The target is catechol O-methyltransferase, an enzyme that methylates catechols such as dopamine. This version comes from the bony fish group Euteleosteomorpha, and the sequence may cover just one domain.

Target sequence: MNVGDEKGSILDSVVNEVSPVTVLELGTYCGYSTVRIARLLLPGACVITLEFNPDYAAIASQVIKWAGLEDKVQLVEGASGDWIPRMKEHFGVHAFDLVFLDHWKERYLPDTKLLEECGLIQKGTVLLADNVICPGTPDYLEYVRNSPRYNSQYYRSHLEYTKAEDGLEKSVFLGY

The starting design is a 70-residue helical minibinder: QLDELLEELIELAREMDEDDDDYLEVKIIIDLLEIIRLLGDISEEFVRYAEPRAKRLIKRIKRRRRRKRQ

The predicted pose of the binder on its target:
């Protein structure tokens, strides 16, 4: 049983290690990882989660409600490129403690750079990126692994329902 | 039981192409059942939503596979 449990355990360990106050999730889908994150948050902490697809967002909204986690989750519908510049004004966030990347793989690098430009990443911010091997995010991996501003670590796992290798990349921002 | 439905859907998903018409729905229902298992104390309404959809989906996929074998 490797579907979600293996990667879910890695996600849980990172959330517990960081003990974040404000989390950004890029890619809500049906809310599985949203629930995993939100259930571990301390009182007063929250996750802001973005979903482009309105049908997925509607499912996730109901799932979060059924899970009893509405008070810890703020779901927004739309493109990451549109929402990231609005985060400070709309949500009153200064910077995120944890960013979970699980959306369109071609958006990982540009959205990370946009978060940097908008001042939403600060010293100690942890980026956790899923699916970095399959389907893969080679431009993102090169950036975070070769930048002096990040300390990166790879967590090996498997692609859903298979024995094929996949993994997550954890990157701690060291400062500008 | 929901655990048996989950195990059966995972087995079906392993045999599916990502281009299968039902693949997305299978992934969504698996995720819903995984959430129910994860939390253990979840609303009756969530179970009433997920369980019949899982049963219908399994039945539809198995019927389609029998037609392909013929």
């Amino acid at each position: 049983m490797n579907v979600g449990d293996e990667k879910g355990s890695i996600l849980d360990s990172v959330v517990n290690e960081v003990s974040p106050v404000t989390v950004l999730e890029l890619g809500t889908y049906c809310g599985y990882s949203t629930v995993r994150i939100a259930r571990l948050l301390l009182p007063g902490a929250c996750v802001i989660t973005l979903e482009f697809n309105p049908d997925y967002a509607a499912i996730a909204s109901q799932v979060i409600k059924w899970a009893g986690l509405e008070d810890k989750v703020q779901l927004v519908e739309g493109a990451s490129g549109d929402w990231i510049p609005r985060m400070k004004e709309h949500f009153g966030v200064h910077a995120f403690d944890l960013v979970f990347l699980d959306h369109w793989k071609e958006r990982y690098l540009p959205d990370t750079k946009l978060l940097e430009e908008c001042g939403l990443i600060q010293k100690g911010t942890v980026l956790l990126a899923d699916n970095v091997i399959c389907p893969g995010t080679p431009d993102y991996l090169e950036y975070v692994r070769n930048s002096p501003r990040y300390n990166s670590q790879y967590y090996r796992s498997h692609l859903e329902y298979t024995k094929a290798e996949d993994g997550l990349e954890k990157s701690v921002f060291l400062g500008y | 039981q929901l655990d048996e439905l989950l195990e059966e859907l995972i087995e079906l998903a392993r045999e599916m192409d990502e281009d299968d018409d039902d693949y997305l729905e299978v992934k969504i229902i698996i995720d819903l059942l995984e959430i129910i298992r994860l939390l253990g104390d979840i609303s009756e309404e969530f179970v009433r939503y997920a369980e019949p959809r899982a049963k219908r989906l399994i039945k539809r996929i198995k019927r389609r596979r029998r037609r392909k074998r013929q």

The site on the target combines helical residues, including Y32, V35, Y56, V63, W66 and A67, with loop residues such as Y29, C30, E160 and Y161. All structures and changes in binding here are computed, not measured. Each design mutates the baseline, the best binder so far, and is compared with it.

## Alanine at 35

The binder's I35 rests against the target's Y32 and V35. Is the I35->A variant predicted to bind worse than the baseline? Yes, it is worse. Alanine only grazes Y32 and no longer reaches V35, so the loss probably comes from leaving a hydrophobic patch uncovered.

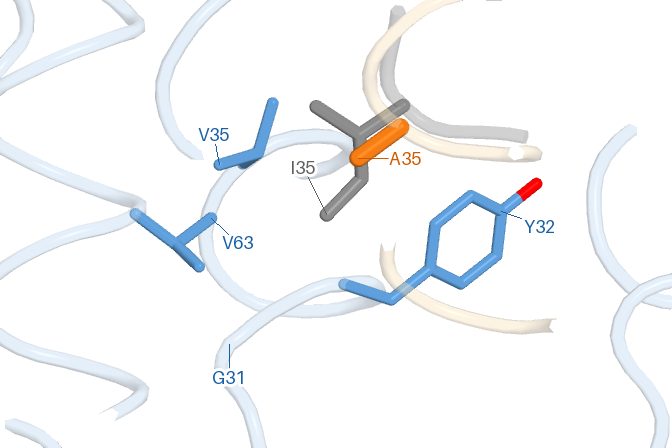
I35->A beside the target's Y32, V35 and V63, with the old side chain in gray, the new one in orange and target residues in blue. In every panel, a dashed line is a polar contact in that particular model; the discussion ignores those that don't recur across predictions.

## Leucine at 27

The binder's K27 forms a salt bridge with the target's E160. Does K27->L retain less predicted affinity than the baseline? No, it retains about the same. Leucine leans on the target's Y161 instead, and that nonpolar contact may offset the lost charge pair. The baseline keeps K27.

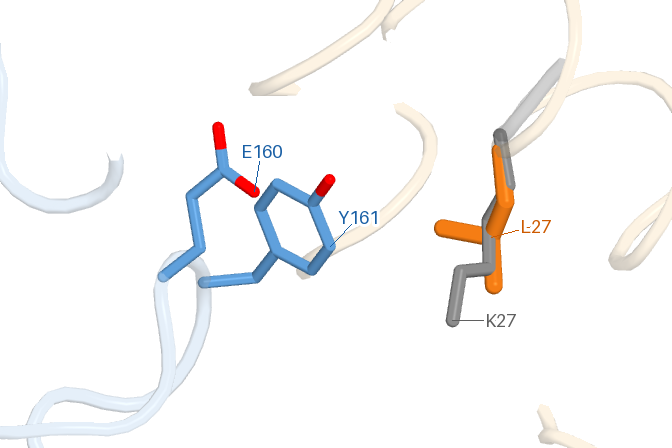
K27->L with the target's E160 and Y161.

## Leucine at 46

F46, in the binder's third helix, touches the target's V63 and W66. Does F46->L compromise modelled binding? No, it roughly matches the baseline. Leucine loses V63 but holds on to W66, which suggests that an aromatic ring is optional here. The mutation is not adopted.

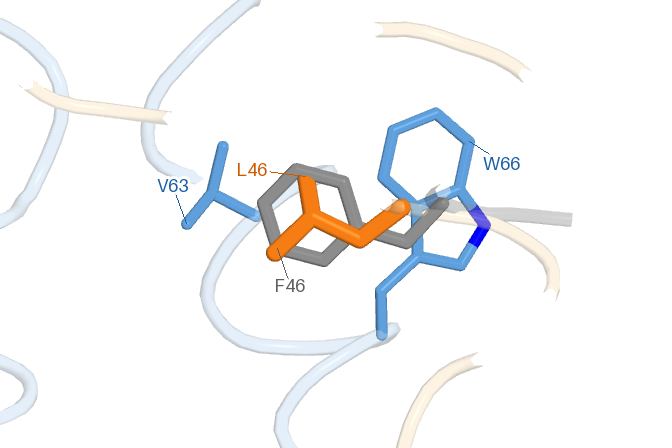
F46->L with the target's V63 and W66.

## Glutamate at 24

The binder's L24 lies against the target's Y56. Does L24->E show enhanced predicted affinity? Yes, and it becomes the new baseline. Glutamate still packs against Y56 and adds a hydrogen bond to it. Tyrosine offers both a ring and a hydroxyl, and a carboxylate on a short carbon stem can use both, which likely explains the gain.

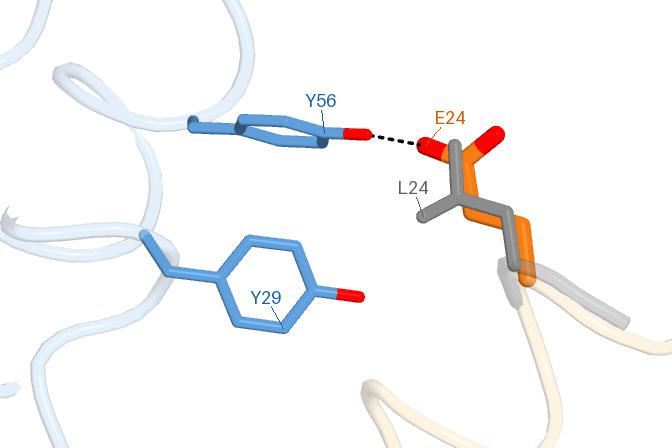
L24->E with the target's Y29 and Y56.

## Serine at 45

The binder's E45 sits against the target's W66. Is the E45->S variant expected to bind worse than the baseline? Yes, it is worse, so E45 stays. Serine also touches W66, leaving no obvious explanation in the contacts. Its smaller size or lack of charge may matter.

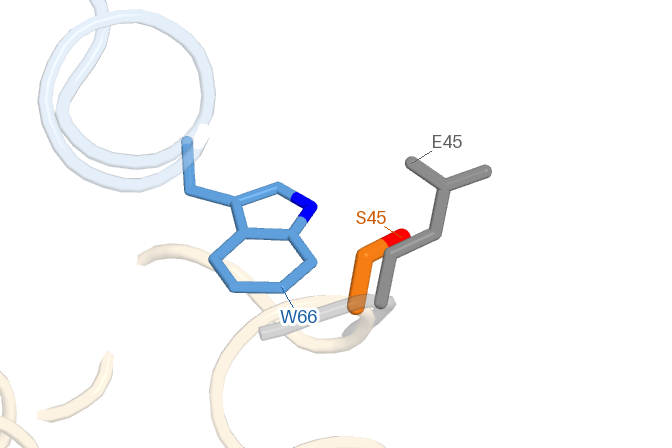
E45->S with the target's W66.

## Histidine at 31, aspartate at 45

The binder's D31 contacts the target's C30 and Y32, while its E45 meets W66. Does D31->H/E45->D retain less predicted affinity? No, it retains about the same, and neither mutation is kept.

Histidine preserves the old contacts, reaches the target's Y29 and hydrogen bonds to E160. Aspartate stays on W66. This hints that a shorter acid can serve at 45, although a gain at one position could be hiding a loss at the other.

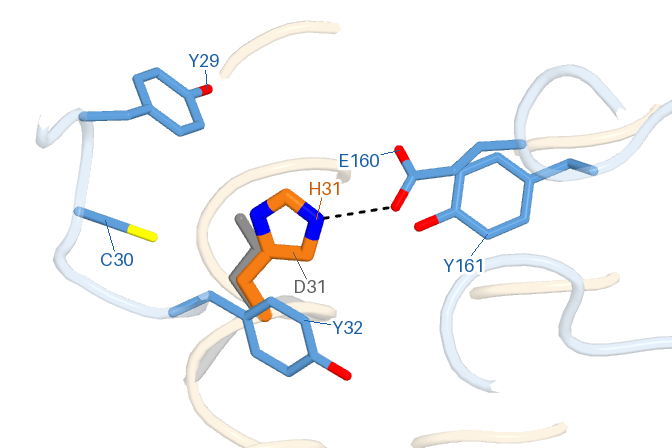
D31->H with the target's Y29, C30, Y32, E160 and Y161.

## Serine at 31

The baseline still has D31 against the target's C30 and Y32. Does D31->S compromise predicted binding? No, it comes out about level. Serine only brushes the target's Y29, C30 and Y32, so close packing at this position seems to contribute little. D31 remains.

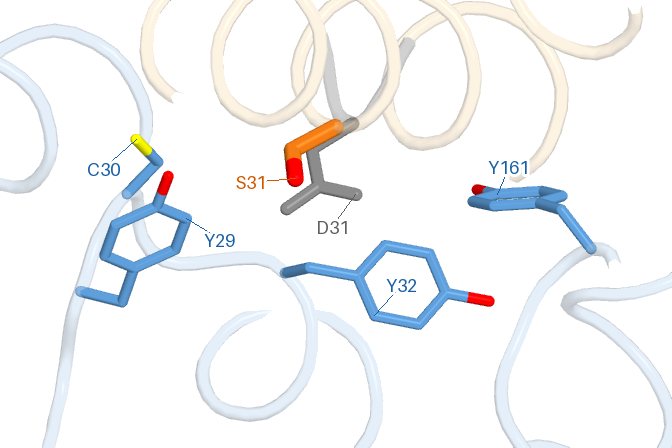
D31->S with the target's Y29, C30, Y32 and Y161.

## Tyrosine at 39

The binder's L39 touches the target's V35 and A67. Does L39->Y show enhanced affinity in the model? No, it is comparable. Tyrosine keeps those contacts and extends to the target's R39. There appears to be room for a ring but no reward for it, and the baseline is unchanged.

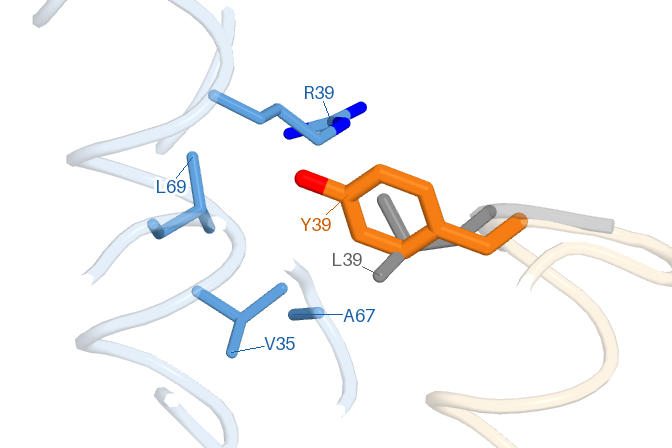
L39->Y with the target's V35, R39, A67 and L69.

## Alanine at 37, lysine at 39

The binder's R37 makes a salt bridge with the target's D5, and its L39 rests on the target's V35 and A67. Is R37->A/L39->K predicted to bind worse? No, it is better, and both mutations join the baseline.

A37 has no lasting contact with the target. K39 packs against the target's A67 and L69 and hydrogen bonds to the A67 backbone, while the binder's S43 gains a backbone-to-backbone hydrogen bond with W66. The salt bridge is evidently expendable here, but neither mutation can claim the improvement alone.

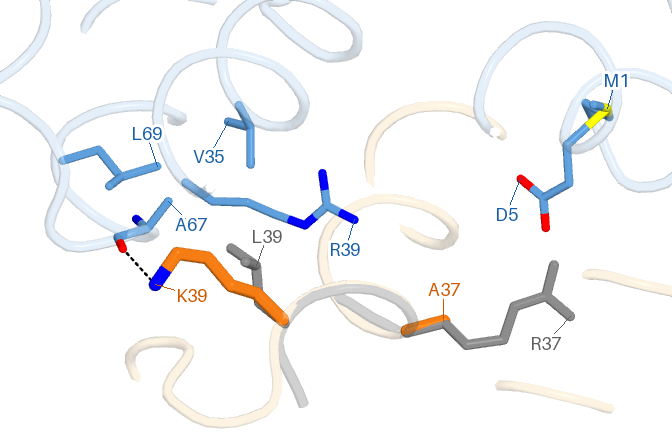
R37->A/L39->K with the target's D5, V35, R39, A67 and L69.

## Aspartate at 39

The binder's K39 now engages the target's A67 and L69. Does K39->D retain less predicted affinity? No, it retains about the same, even though aspartate makes no stable contact with the target. The binder's I28 picks up the target's I59, which might compensate. Still, the result cautions against crediting the previous gain to lysine's hydrogen bond. K39 stays.

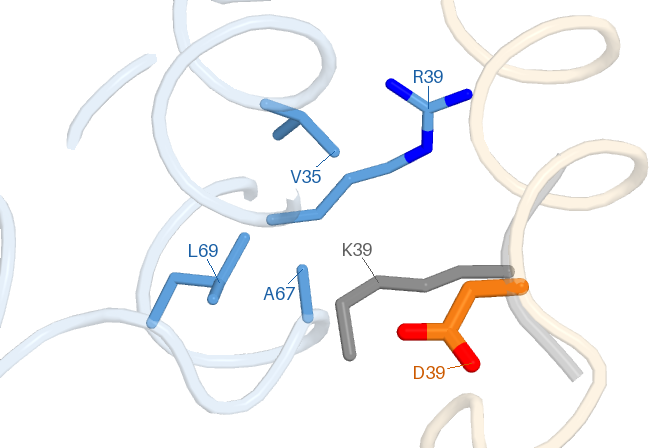
K39->D with the target's V35, R39, A67 and L69.

## Valine at 42

I42, in the loop between the binder's second and third helices, touches the target's A67. Does I42->V compromise computed binding? No, it is an improvement, and V42 is carried forward. Valine still meets A67, while the binder's K39 shifts its packing from A67 to the target's R39. The contacts give no clear cause, but a smaller side chain may let the loop settle more comfortably.

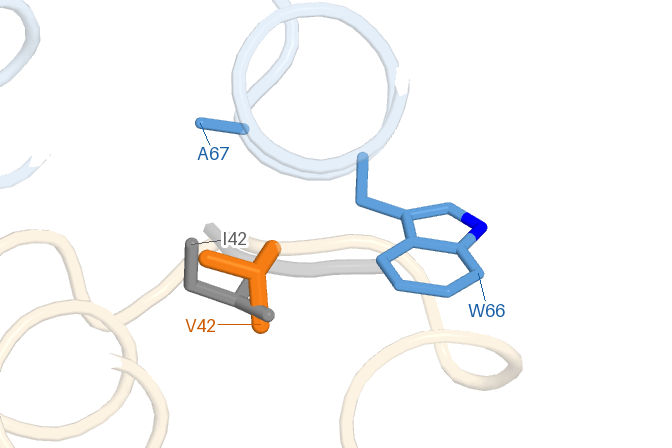
I42->V with the target's W66 and A67.

## Methionine at 42

The binder's new V42 sits on the target's A67. Does V42->M show enhanced predicted affinity? No, it is diminished, so valine stays. Methionine also touches A67, but the binder's K39 loses its hydrogen bond to that residue's backbone, and the binder's S43 stops packing on the target's W66. With valine ahead of both isoleucine and methionine, space here seems limited.

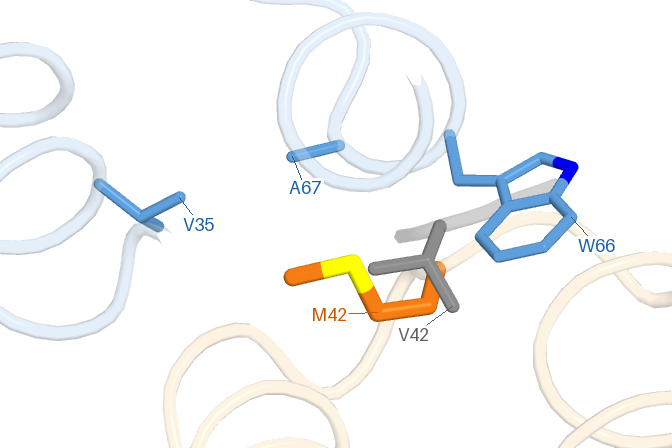
V42->M with the target's V35, W66 and A67.

## Methionine at 28, isoleucine at 38

The binder's I28 contacts the target's C30 and I59, and its L38 lies along the target's R36 and R39. Is I28->M/L38->I predicted to bind worse? No, it is about equivalent, and the baseline stands.

Methionine adds the target's Y29 and Y56, whereas isoleucine keeps only R36. The binder's E24 also stops packing against Y56. Gains and losses may cancel, though the two mutations cannot be judged separately.

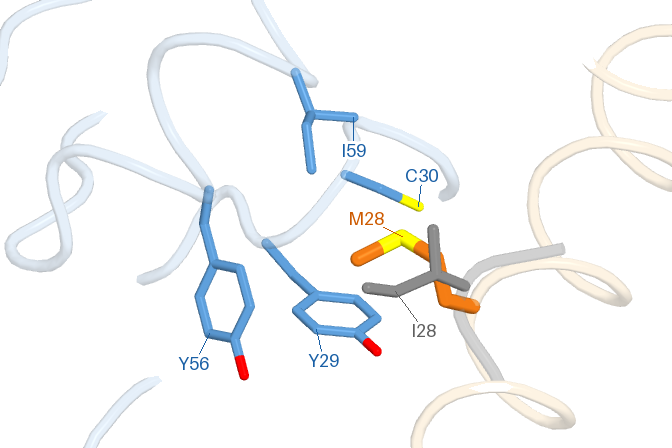
I28->M with the target's Y29, C30, Y56 and I59.

## Arginine at 34

The binder's E34 hydrogen bonds to the target's N2, packs against Y32 and sits near the like-charged D5. Does E34->R retain less predicted affinity? No, it retains about the same. Arginine stays on Y32 and forms a salt bridge with the target's E160, but gives up the bond to N2. Replacing a likely repulsion with an attraction brings no net benefit, and E34 remains.

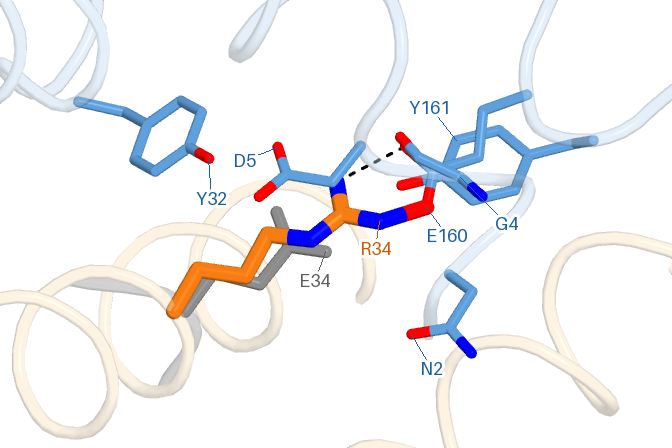
E34->R with the target's N2, D5, Y32 and E160.

## Methionine at 13

A13, in the binder's first helix, touches the target's Y161. Does A13->M compromise modelled binding? No, it matches the baseline and is not adopted. Methionine contacts Y161 too, and the binder's E34 gains a hydrogen bond to that tyrosine, but the binder's R14 loses touch with it. The extra bulk seems merely to trade one contact for another.

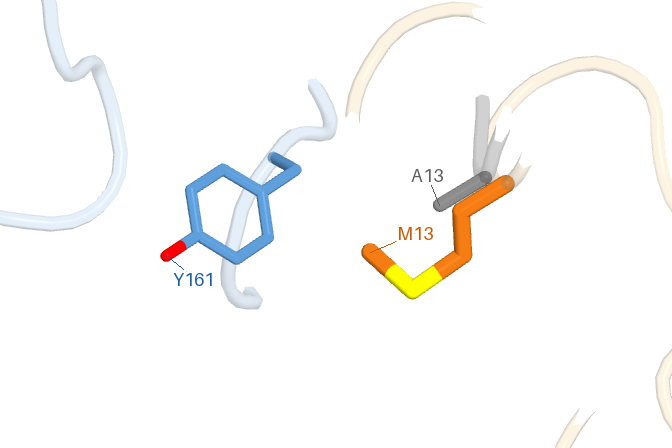
A13->M with the target's Y161.

## Leucine at 34

The baseline's E34 still lies among the target's N2, D5 and Y32. Does E34->L show enhanced predicted affinity? No, it is comparable, so E34 stays. Leucine keeps only the packing against Y32. Acidic, basic and nonpolar side chains all fare alike here, suggesting that charge matters little at this position.

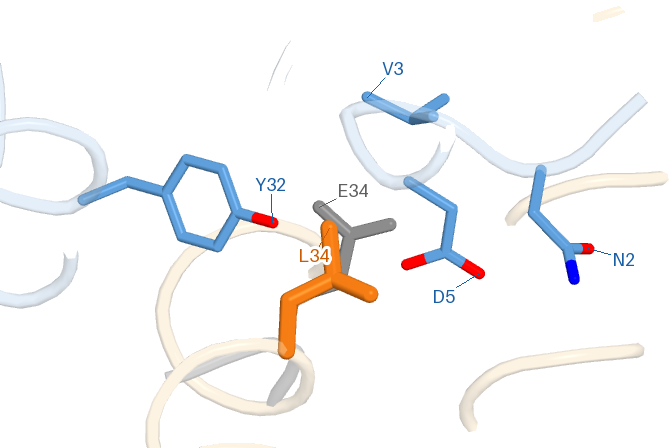
E34->L with the target's N2, D5 and Y32.

## Tyrosine at 35, leucine at 46

The binder's I35 nestles against the target's Y32, V35 and V63, and its F46 meets V63 and W66. Is I35->Y/F46->L predicted to bind worse? Yes, far worse, and it is discarded.

The complex cannot be modelled with confidence, so there are no new contacts to interpret. Since F46->L alone was tolerated in an earlier baseline, suspicion falls on the tyrosine, which may be too bulky for the space. A combined effect remains possible.

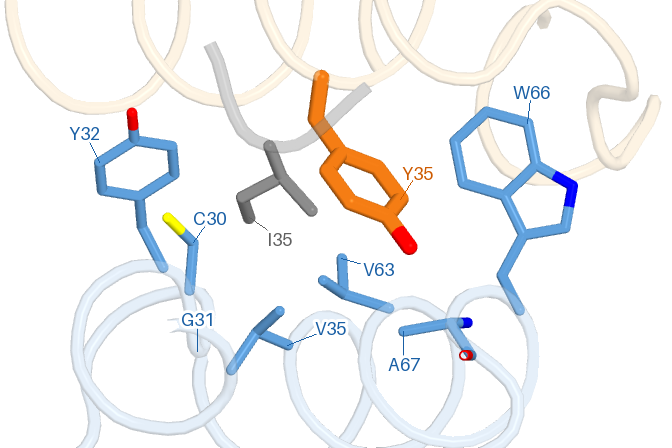
I35->Y with the target's Y32, V35, V63, W66 and A67.

## What this target wants

The best design overall is L24->E/R37->A/L39->K/I42->V. It is predicted to bind far better than the starting design, and its interface is modelled with confidence.

Final sequence: QLDELLEELIELAREMDEDDDDYEEVKIIIDLLEIIALKGDVSEEFVRYAEPRAKRLIKRIKRRRRRKRQ

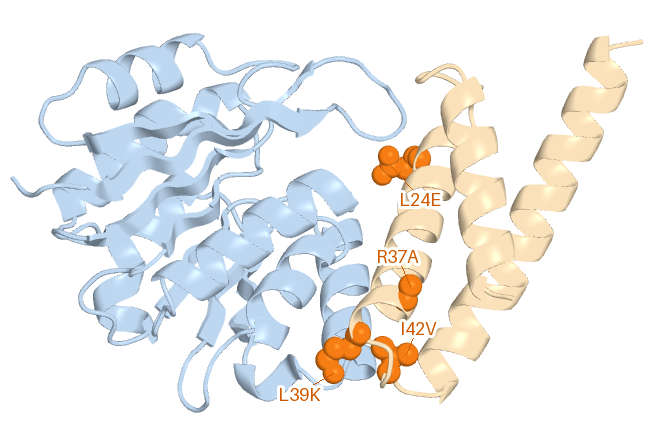
The final complex, with the target in pale blue, the binder in pale orange and the side chains that differ from the start as orange spheres.

The predictions favor a medium-sized hydrophobic side chain at binder position 35, with isoleucine covering the target's Y32, V35 and V63. They favor glutamate at 24, which hydrogen bonds to the target's Y29 and Y56 in the final model, and a compact valine at 42 against the target's A67. Around the target's W66, they favor glutamate over serine at 45 and accept phenylalanine or leucine at 46. Alanine at 37 and lysine at 39 are favored as a pair, although 39 tolerates very different side chains.

Binder positions 13, 27, 31 and 34 also accept substitutions without a predicted gain, even when a new salt bridge or hydrogen bond appears. The changes the predictions warn against are shrinking 35 to alanine, putting methionine at 42 or serine at 45, and probably placing a large aromatic ring at 35.